User: How does a small protein grip an exposed β-strand, where backbone hydrogen-bonding groups and small nonpolar side chains lie among charged ones? The target is a DUF3828 domain-containing protein from Hyphomicrobiales.

Target: MKYEVLIAAFAMLAPTAAFAGEALDAVKPFYDHIGTELDPTERGRFVDPAKSVLDARDRLVKSGQGDCLDDNMALDNAAYDKAEFDKSLKLAESENGETAVVVAAFMASNEPHRMQWKLKKVDGQWKIADLLSVTNEWALSQYQCE

Starting minibinder: MIKFRFYVQDPDDFDIDDIVDMFIELIPQEEELEELREEMIEALEAAKDEGDEEELKRVIEEYEEKFEEAEEEQQQ

Structure prediction before any mutation:
Amino acid sequence: MKYEVLIAAFAMLAPTAAFAGEALDAVKPFYDHIGTELDPTERGRFVDPAKSVLDARDRLVKSGQGDCLDDNMALDNAAYDKAEFDKSLKLAESENGETAVVVAAFMASNEPHRMQWKLKKVDGQWKIADLLSVTNEWALSQYQCE
Amino acid sequence: MIKFRFYVQDPDDFDIDDIVDMFIELIPQEEELEELREEMIEALEAAKDEGDEEELKRVIEEYEEKFEEAEEEQQQ
Repeated sequence: MKYEVLIAAFAMLAPTAAFAGEALDAVKPFYDHIGTELDPTERGRFVDPAKSVLDARDRLVKSGQGDCLDDNMALDNAAYDKAEFDKSLKLAESENGETAVVVAAFMASNEPHRMQWKLKKVDGQWKIADLLSVTNEWALSQYQCE
Repeated sequence: MIKFRFYVQDPDDFDIDDIVDMFIELIPQEEELEELREEMIEALEAAKDEGDEEELKRVIEEYEEKFEEAEEEQQQ
């Protein structure tokens, strides 16, 4: 059974790379685990301009000066029912070289929402550069977190 | 270079109108690709009007190739 060692290497190179929409796979964790975008331990998933805003927010929170961001930003700052959200989630991506856009559509609190995730490939990995609400017309990069 | 994909978490909630609307937002916006963008939009709308999921997938794959070819030609 020589394939056990090769299976680990080929599984990471062949099936994951071949199946991954890659940019879409960088976004889905934020919908698998609501609140991930506000977790300071997850800042490695972001690049500027989003990362600078999130880093500034983390400093305000750590110093006790409040919080410049809303809850559930991946869900357009909405309260949600898990069953409603889970049933409704759709993602679509367009990758073009070193940039990508992922659109997320879902239901939260009986309302449709649409988000855009803007990504850049950095050192061979898709990172999130910005998060925008199409529905409510805000962008993470435009938040004021002095 | 160009890659399109979509994901629906609950297959029973598949809605071709939603997927088409999402892809119209995602089509390359470069000015030199406007003719291909308009062609793809028309093809997506036709698949939506027919409610034809297989045609939707075919259109997505077809235009992925066409955008790649157009970029190669513009580099010459």

Expert: The binder's first strand pairs with the target's backbone around Leu91, Glu93 and Glu95, while its first helix covers the neighboring sheet. All structures and binding outcomes here are predictions, with no measurements behind them.

User: Tell me plainly whether V8L/E30L helps or harms binding.

Expert: It harms predicted binding, so the start remains the current lead. Leu8 rests on target Lys90 as valine does, but Leu30 can bond to target Asn96 only through its backbone. Binder Asp13 also loses its salt bridge to target Lys87. Either substitution could be responsible.

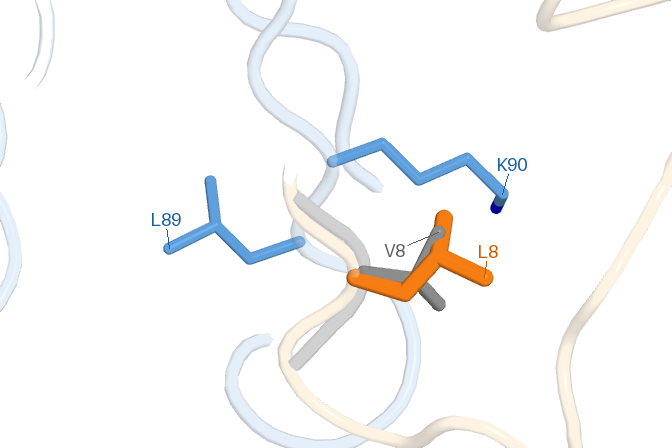
V8L beside target Leu89 and Lys90, with the old side chain gray, the new one orange and target residues blue. Here and below, any dashes link polar atoms that lie close in one sampled model; the discussion ignores those that don't recur across predictions.

User: How's binding affected by R5Y/E25K?

Expert: Hardly at all in the prediction, and the lead stays. Tyr5 keeps the backbone bond to target Glu93 and adds contact with Ala20, Gly21 and Leu24. Lys25 gives up glutamate's bonds to target Arg114 and Gln116, but binder Asp18 and Asp21 pair with that arginine, perhaps compensating.

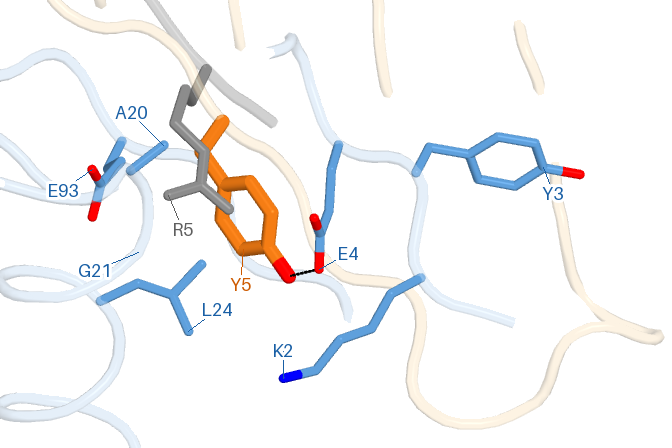
R5Y with target Ala20, Gly21, Leu24 and Glu93.

User: Rate Y7Q/V8L/M22E as a modification.

Expert: Very harmful, most likely, with no reliable bound arrangement predicted. In the lead, Tyr7 touches target Leu24, Lys28 and Leu91, and Met22 covers a patch including Ala92, Val103 and Ala105. Burying glutamate there is plausibly costly, though its effect isn't isolated.

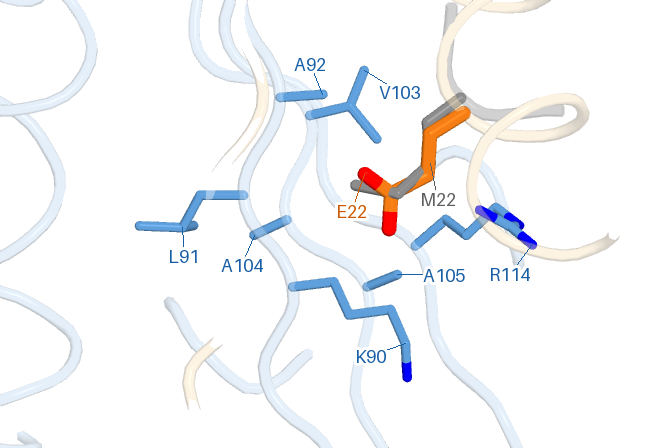
M22E among target Lys90, Ala92, Val103, Ala105 and Arg114.

User: Does F6S/I19V help or hurt?

Expert: It hurts predicted binding. Ser6 still meets target Ala92, while position 19 loses its already faint contact with target Lys90. Binder Met1 loses its backbone bond to target Gly97. Shrinking two hydrophobic side chains may loosen the support between the binder's strand and helix.

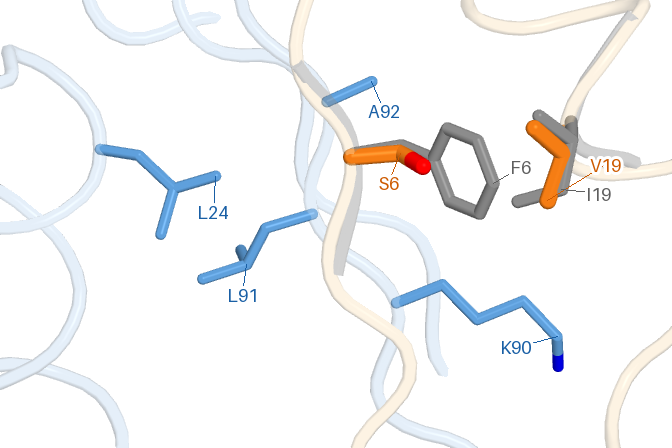
F6S and I19V with target Leu24, Lys90, Leu91 and Ala92.

User: Say we engineered F6M/D10N/L26N into the binder. Gain, loss, or no real change?

Expert: A large predicted loss. Met6 and Asn10 keep their respective target partners, Ala92 and Lys87. Asn26 bonds to target Ala92's backbone but gives up leucine's contacts with Val101 and Val103, and the binder settles differently. Lost nonpolar coverage is one likely contributor.

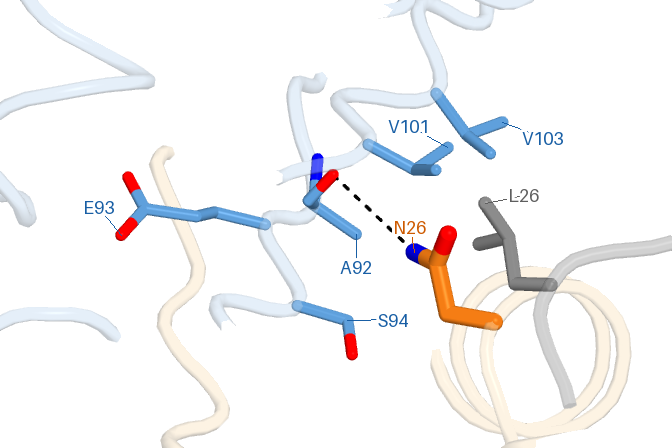
L26N with target Ala92, Ser94, Val101 and Val103.

User: Tell me plainly whether K3L/F4R helps or harms.

Expert: It harms predicted binding badly. Leu3 keeps the backbone bond to target Glu95, but Arg4 only grazes target Ser94, where phenylalanine sits snugly. The binder moves, losing bonds to target Ser94 and Gly97. A flexible, charged side chain may replace that ring poorly.

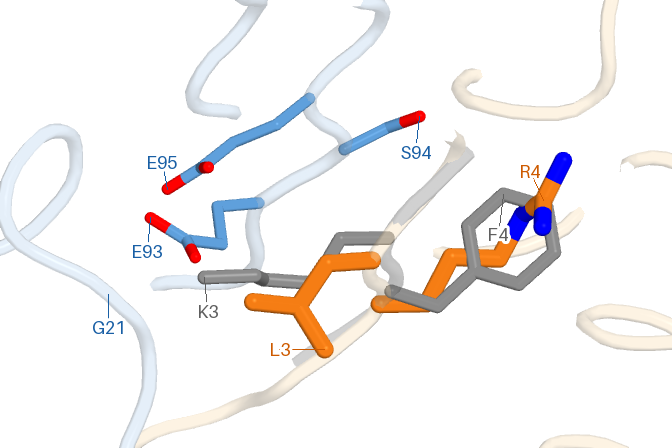
K3L and F4R near target Glu93, Ser94 and Glu95, with the old binder laid onto the new pose.

User: How's binding affected by F6Y/D18T?

Expert: Positively, by prediction, and this mutant becomes the current lead. Tyr6 keeps an aromatic ring against target Ala92. Thr18 still touches target Lys90, without aspartate's salt bridge, and binder Asp13 and Glu30 lose their bonds to target Lys87 and Asn96. The contacts don't explain the gain, but those polar links appear dispensable.

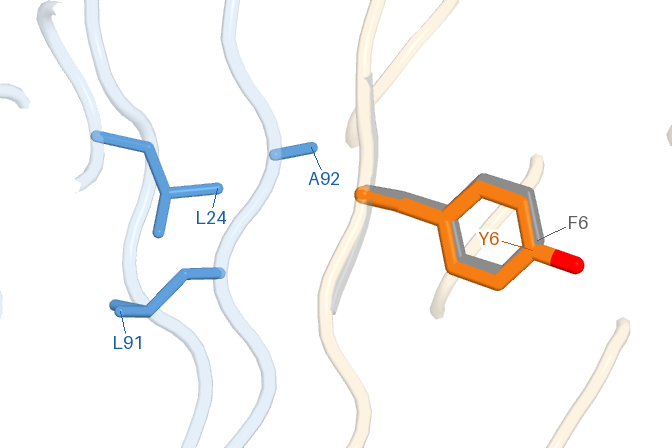
F6Y with target Leu24, Leu91 and Ala92.

User: Rate Q9A/E71Q as a modification.

Expert: Neutral, most likely, so neither is kept. Ala9 retains glutamine's contact and backbone bond with target Leu89, suggesting that the long side chain matters little. Gln71 gains a hydrogen bond to target Asn96 without evident benefit.

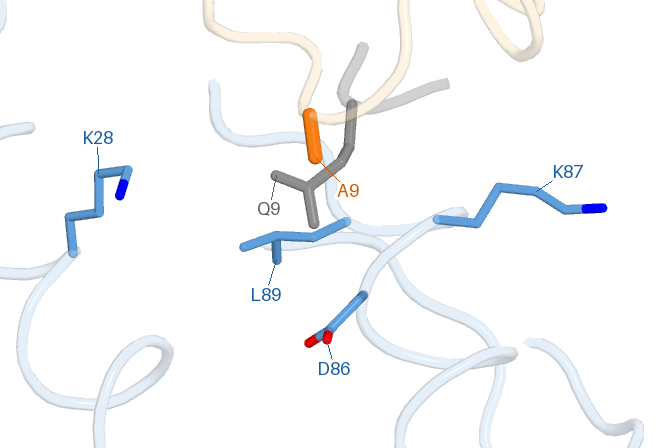
Q9A with target Lys28, Asp86, Lys87 and Leu89.

User: Does F4W/D13N/I19L help or hurt?

Expert: It helps predicted binding, and all three join the current lead. Trp4 keeps a ring against target Ser94 and adds a hydrogen bond to it. Asn13 trades a salt bridge with target Lys90 for a bond to Lys87's backbone. Leu19 rests against target Lys90, which isoleucine only brushes. Any of these closer fits could contribute.

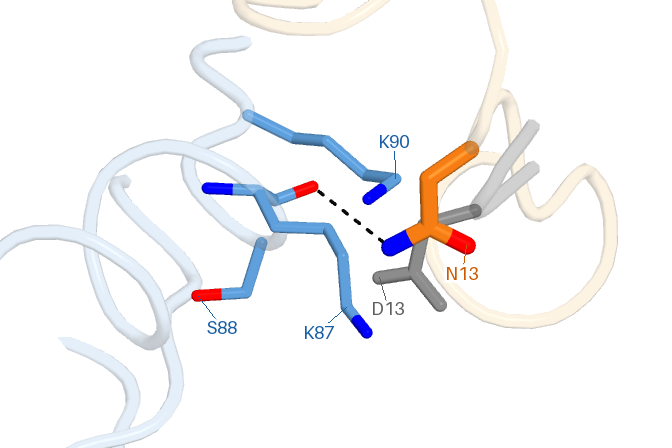
D13N with target Lys87, Ser88 and Lys90.

User: Say we engineered in I2L/E71Q. Gain, loss, or no real change?

Expert: No real change is predicted, and the lead stays. Leu2 lies against target Asn96 just as isoleucine does, and Gln71 only skims it. Binder Met1 regains a backbone bond to target Gly97, apparently of little consequence.

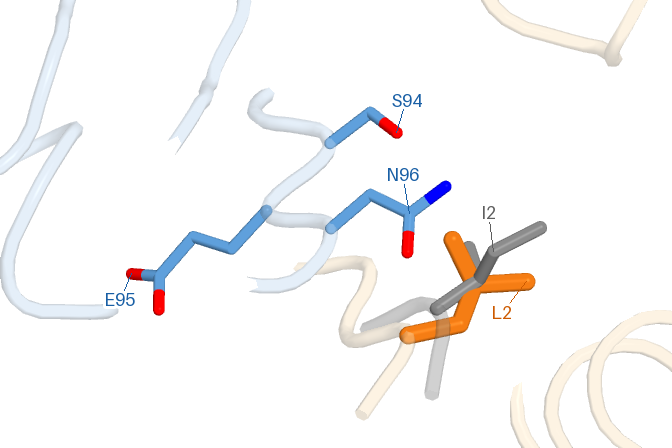
I2L with target Ser94, Glu95 and Asn96.

User: Tell me plainly whether V8K/N13K/D15I helps or harms.

Expert: It harms predicted binding severely. Ile15 still touches target Lys90, but Lys8 largely loses valine's hold on it, and Lys13 abandons asparagine's bonds to target Lys87 and Lys90. Binder Gln9 also unpairs from target Leu89. Repulsion between the new lysines and the target's is a reasonable explanation.

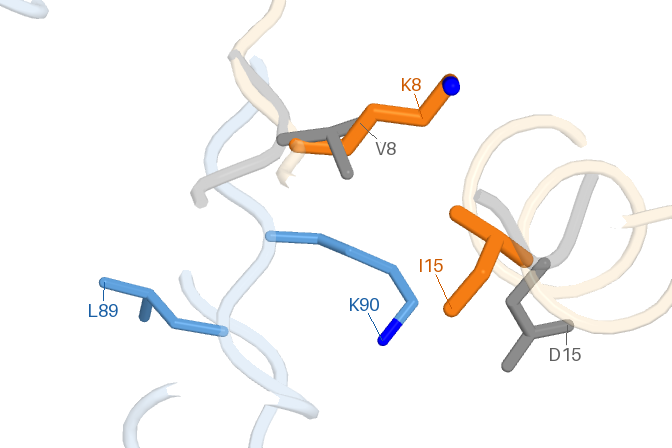
V8K and D15I with target Leu89 and Lys90.

User: How's binding affected by Y7Q/E72A/Q74L?

Expert: It isn't, really, in the prediction, so the lead stands. Gln7 loses tyrosine's side-chain contacts with target Lys28 and Leu91 but keeps Leu24 and the backbone bond to Leu91. Binder positions 72 and 74 stay off the interface. This shifts suspicion for the Y7Q/V8L/M22E result toward the other substitutions, although the lead has changed.

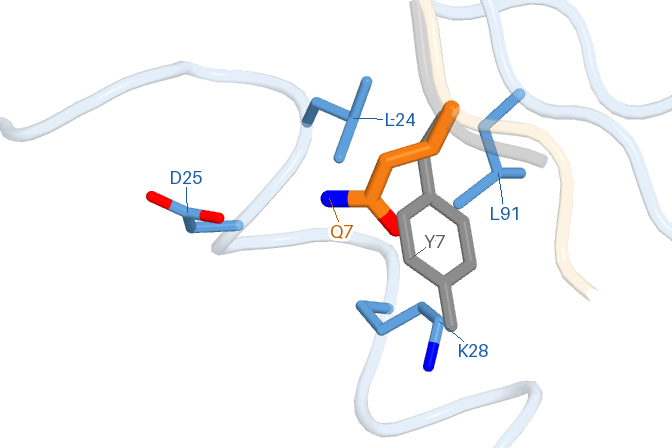
Y7Q with target Leu24, Asp25, Lys28 and Leu91.

User: Rate I2L/Y7Q/K57D as a modification.

Expert: Neutral, most likely, and not carried forward. Leu2 keeps target Asn96, and Gln7 again holds the backbone bond to target Leu91. Asp57 loses lysine's contact with target Phe19, as does binder Arg5, so those contacts seem expendable.

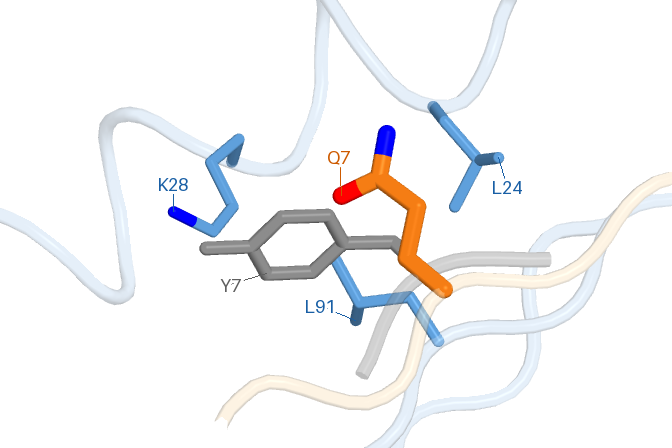
Y7Q with target Leu24, Lys28 and Leu91.

User: Does R5Q/M22Y help or hurt?

Expert: It hurts predicted binding greatly. Gln5 stays paired with target Glu93 but leaves Phe19, Ala20 and Gly21. Tyr22 loses methionine's contacts with target Lys90, Leu91 and Ala104, and binder Tyr6 and Leu19 lose target Phe19 and Lys90, respectively. Since Arg5 sheds those same contacts in neutral mutants, a bulky, rigid ring at 22 is the likelier cause.

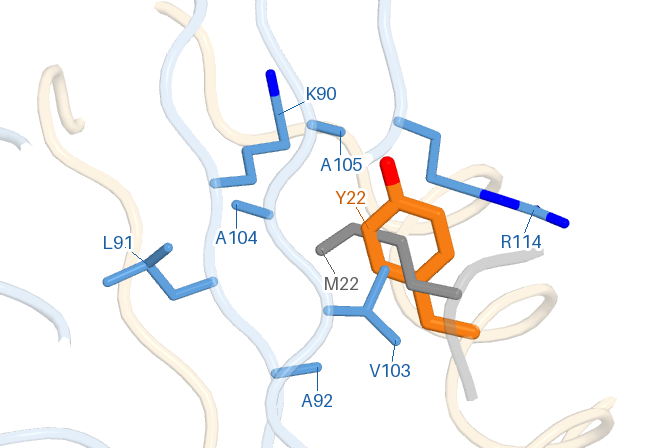
M22Y among target Lys90, Leu91, Ala92, Val103, Ala104 and Ala105.

User: Say we engineered in Y6H/D15T. Gain, loss, or no real change?

Expert: A large loss is predicted. His6 still meets target Ala92 but loses tyrosine's contact and backbone bond with target Phe19. Thr15 has less contact with target Lys90 than aspartate, and binder Trp4 loses its bond to target Ser94. The smaller, more polar ring may fill this space poorly, though D15T could share the blame.

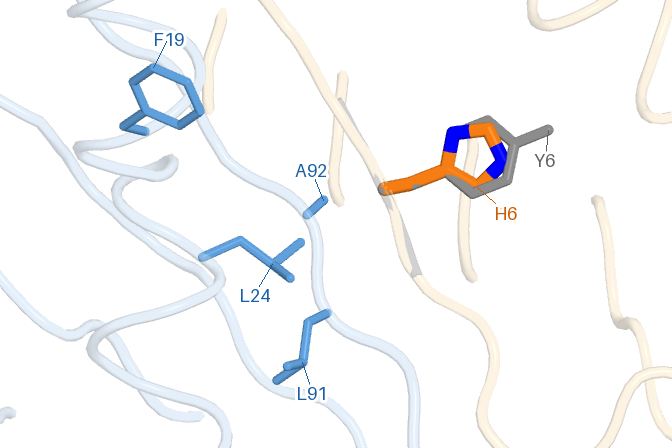
Y6H with target Phe19, Leu24, Leu91 and Ala92.

User: Tell me plainly whether M1Q/L19Q/E25L helps or harms.

Expert: It harms predicted binding. Gln1 adds a backbone bond to target Asn96, but Gln19 loosens leucine's contact with target Lys90. Leu25 exchanges glutamate's bonds to target Arg114 and Gln116 for contact with Val103 and Val134. The neutral E25K mutant also lacks those bonds, so their loss alone may not explain this.

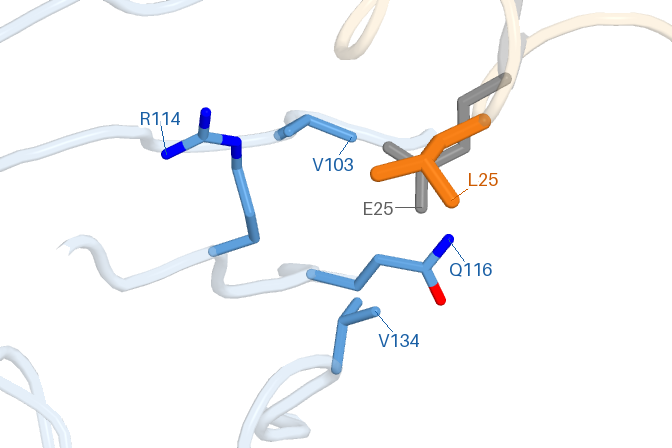
E25L with target Val103, Arg114, Gln116 and Val134.

User: Which design is best overall, and what does this target want?

Expert: The current lead, F4W/F6Y/D13N/D18T/I19L, is predicted to bind far better than the start, with a confidently modelled interface.

Final design: MIKWRYYVQDPDNFDIDTLVDMFIELIPQEEELEELREEMIEALEAAKDEGDEEELKRVIEEYEEKFEEAEEEQQQ

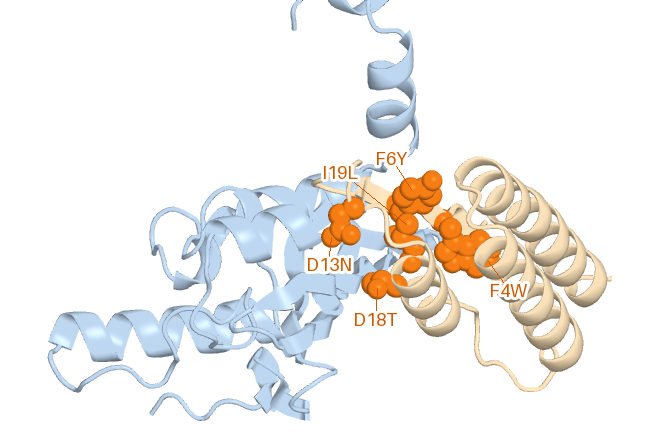
The whole final complex, with the target pale blue, the binder pale orange and side chains that differ from the start as orange spheres.

The predictions favor a binder strand whose positions 3, 5, 7 and 9 pair with the backbone of target Glu95, Glu93, Leu91 and Leu89. Side chains at 5, 7 and 9 can vary. Positions 4 and 6 appear to need large aromatics, with tryptophan against target Ser94 and tyrosine against target Ala92 and Phe19 in the best design.

On the binder's helix, they favor flexible, nonpolar Met22 and Leu26 over the target's Ala92, Val101, Val103 and Ala105 patch. Binder Val8, Asn13, Thr18 and Leu19 suit the surroundings of target Lys90 without salt bridges, while Glu25 complements target Arg114.

Because substitutions come in groups, individual effects remain inferences. On that basis, the predictions argue against lysines facing target Lys87 and Lys90 and, on the binder, against arginine at 4, smaller or nonaromatic residues at 6, glutamate or tyrosine at 22, and polar replacements at 19 or 26.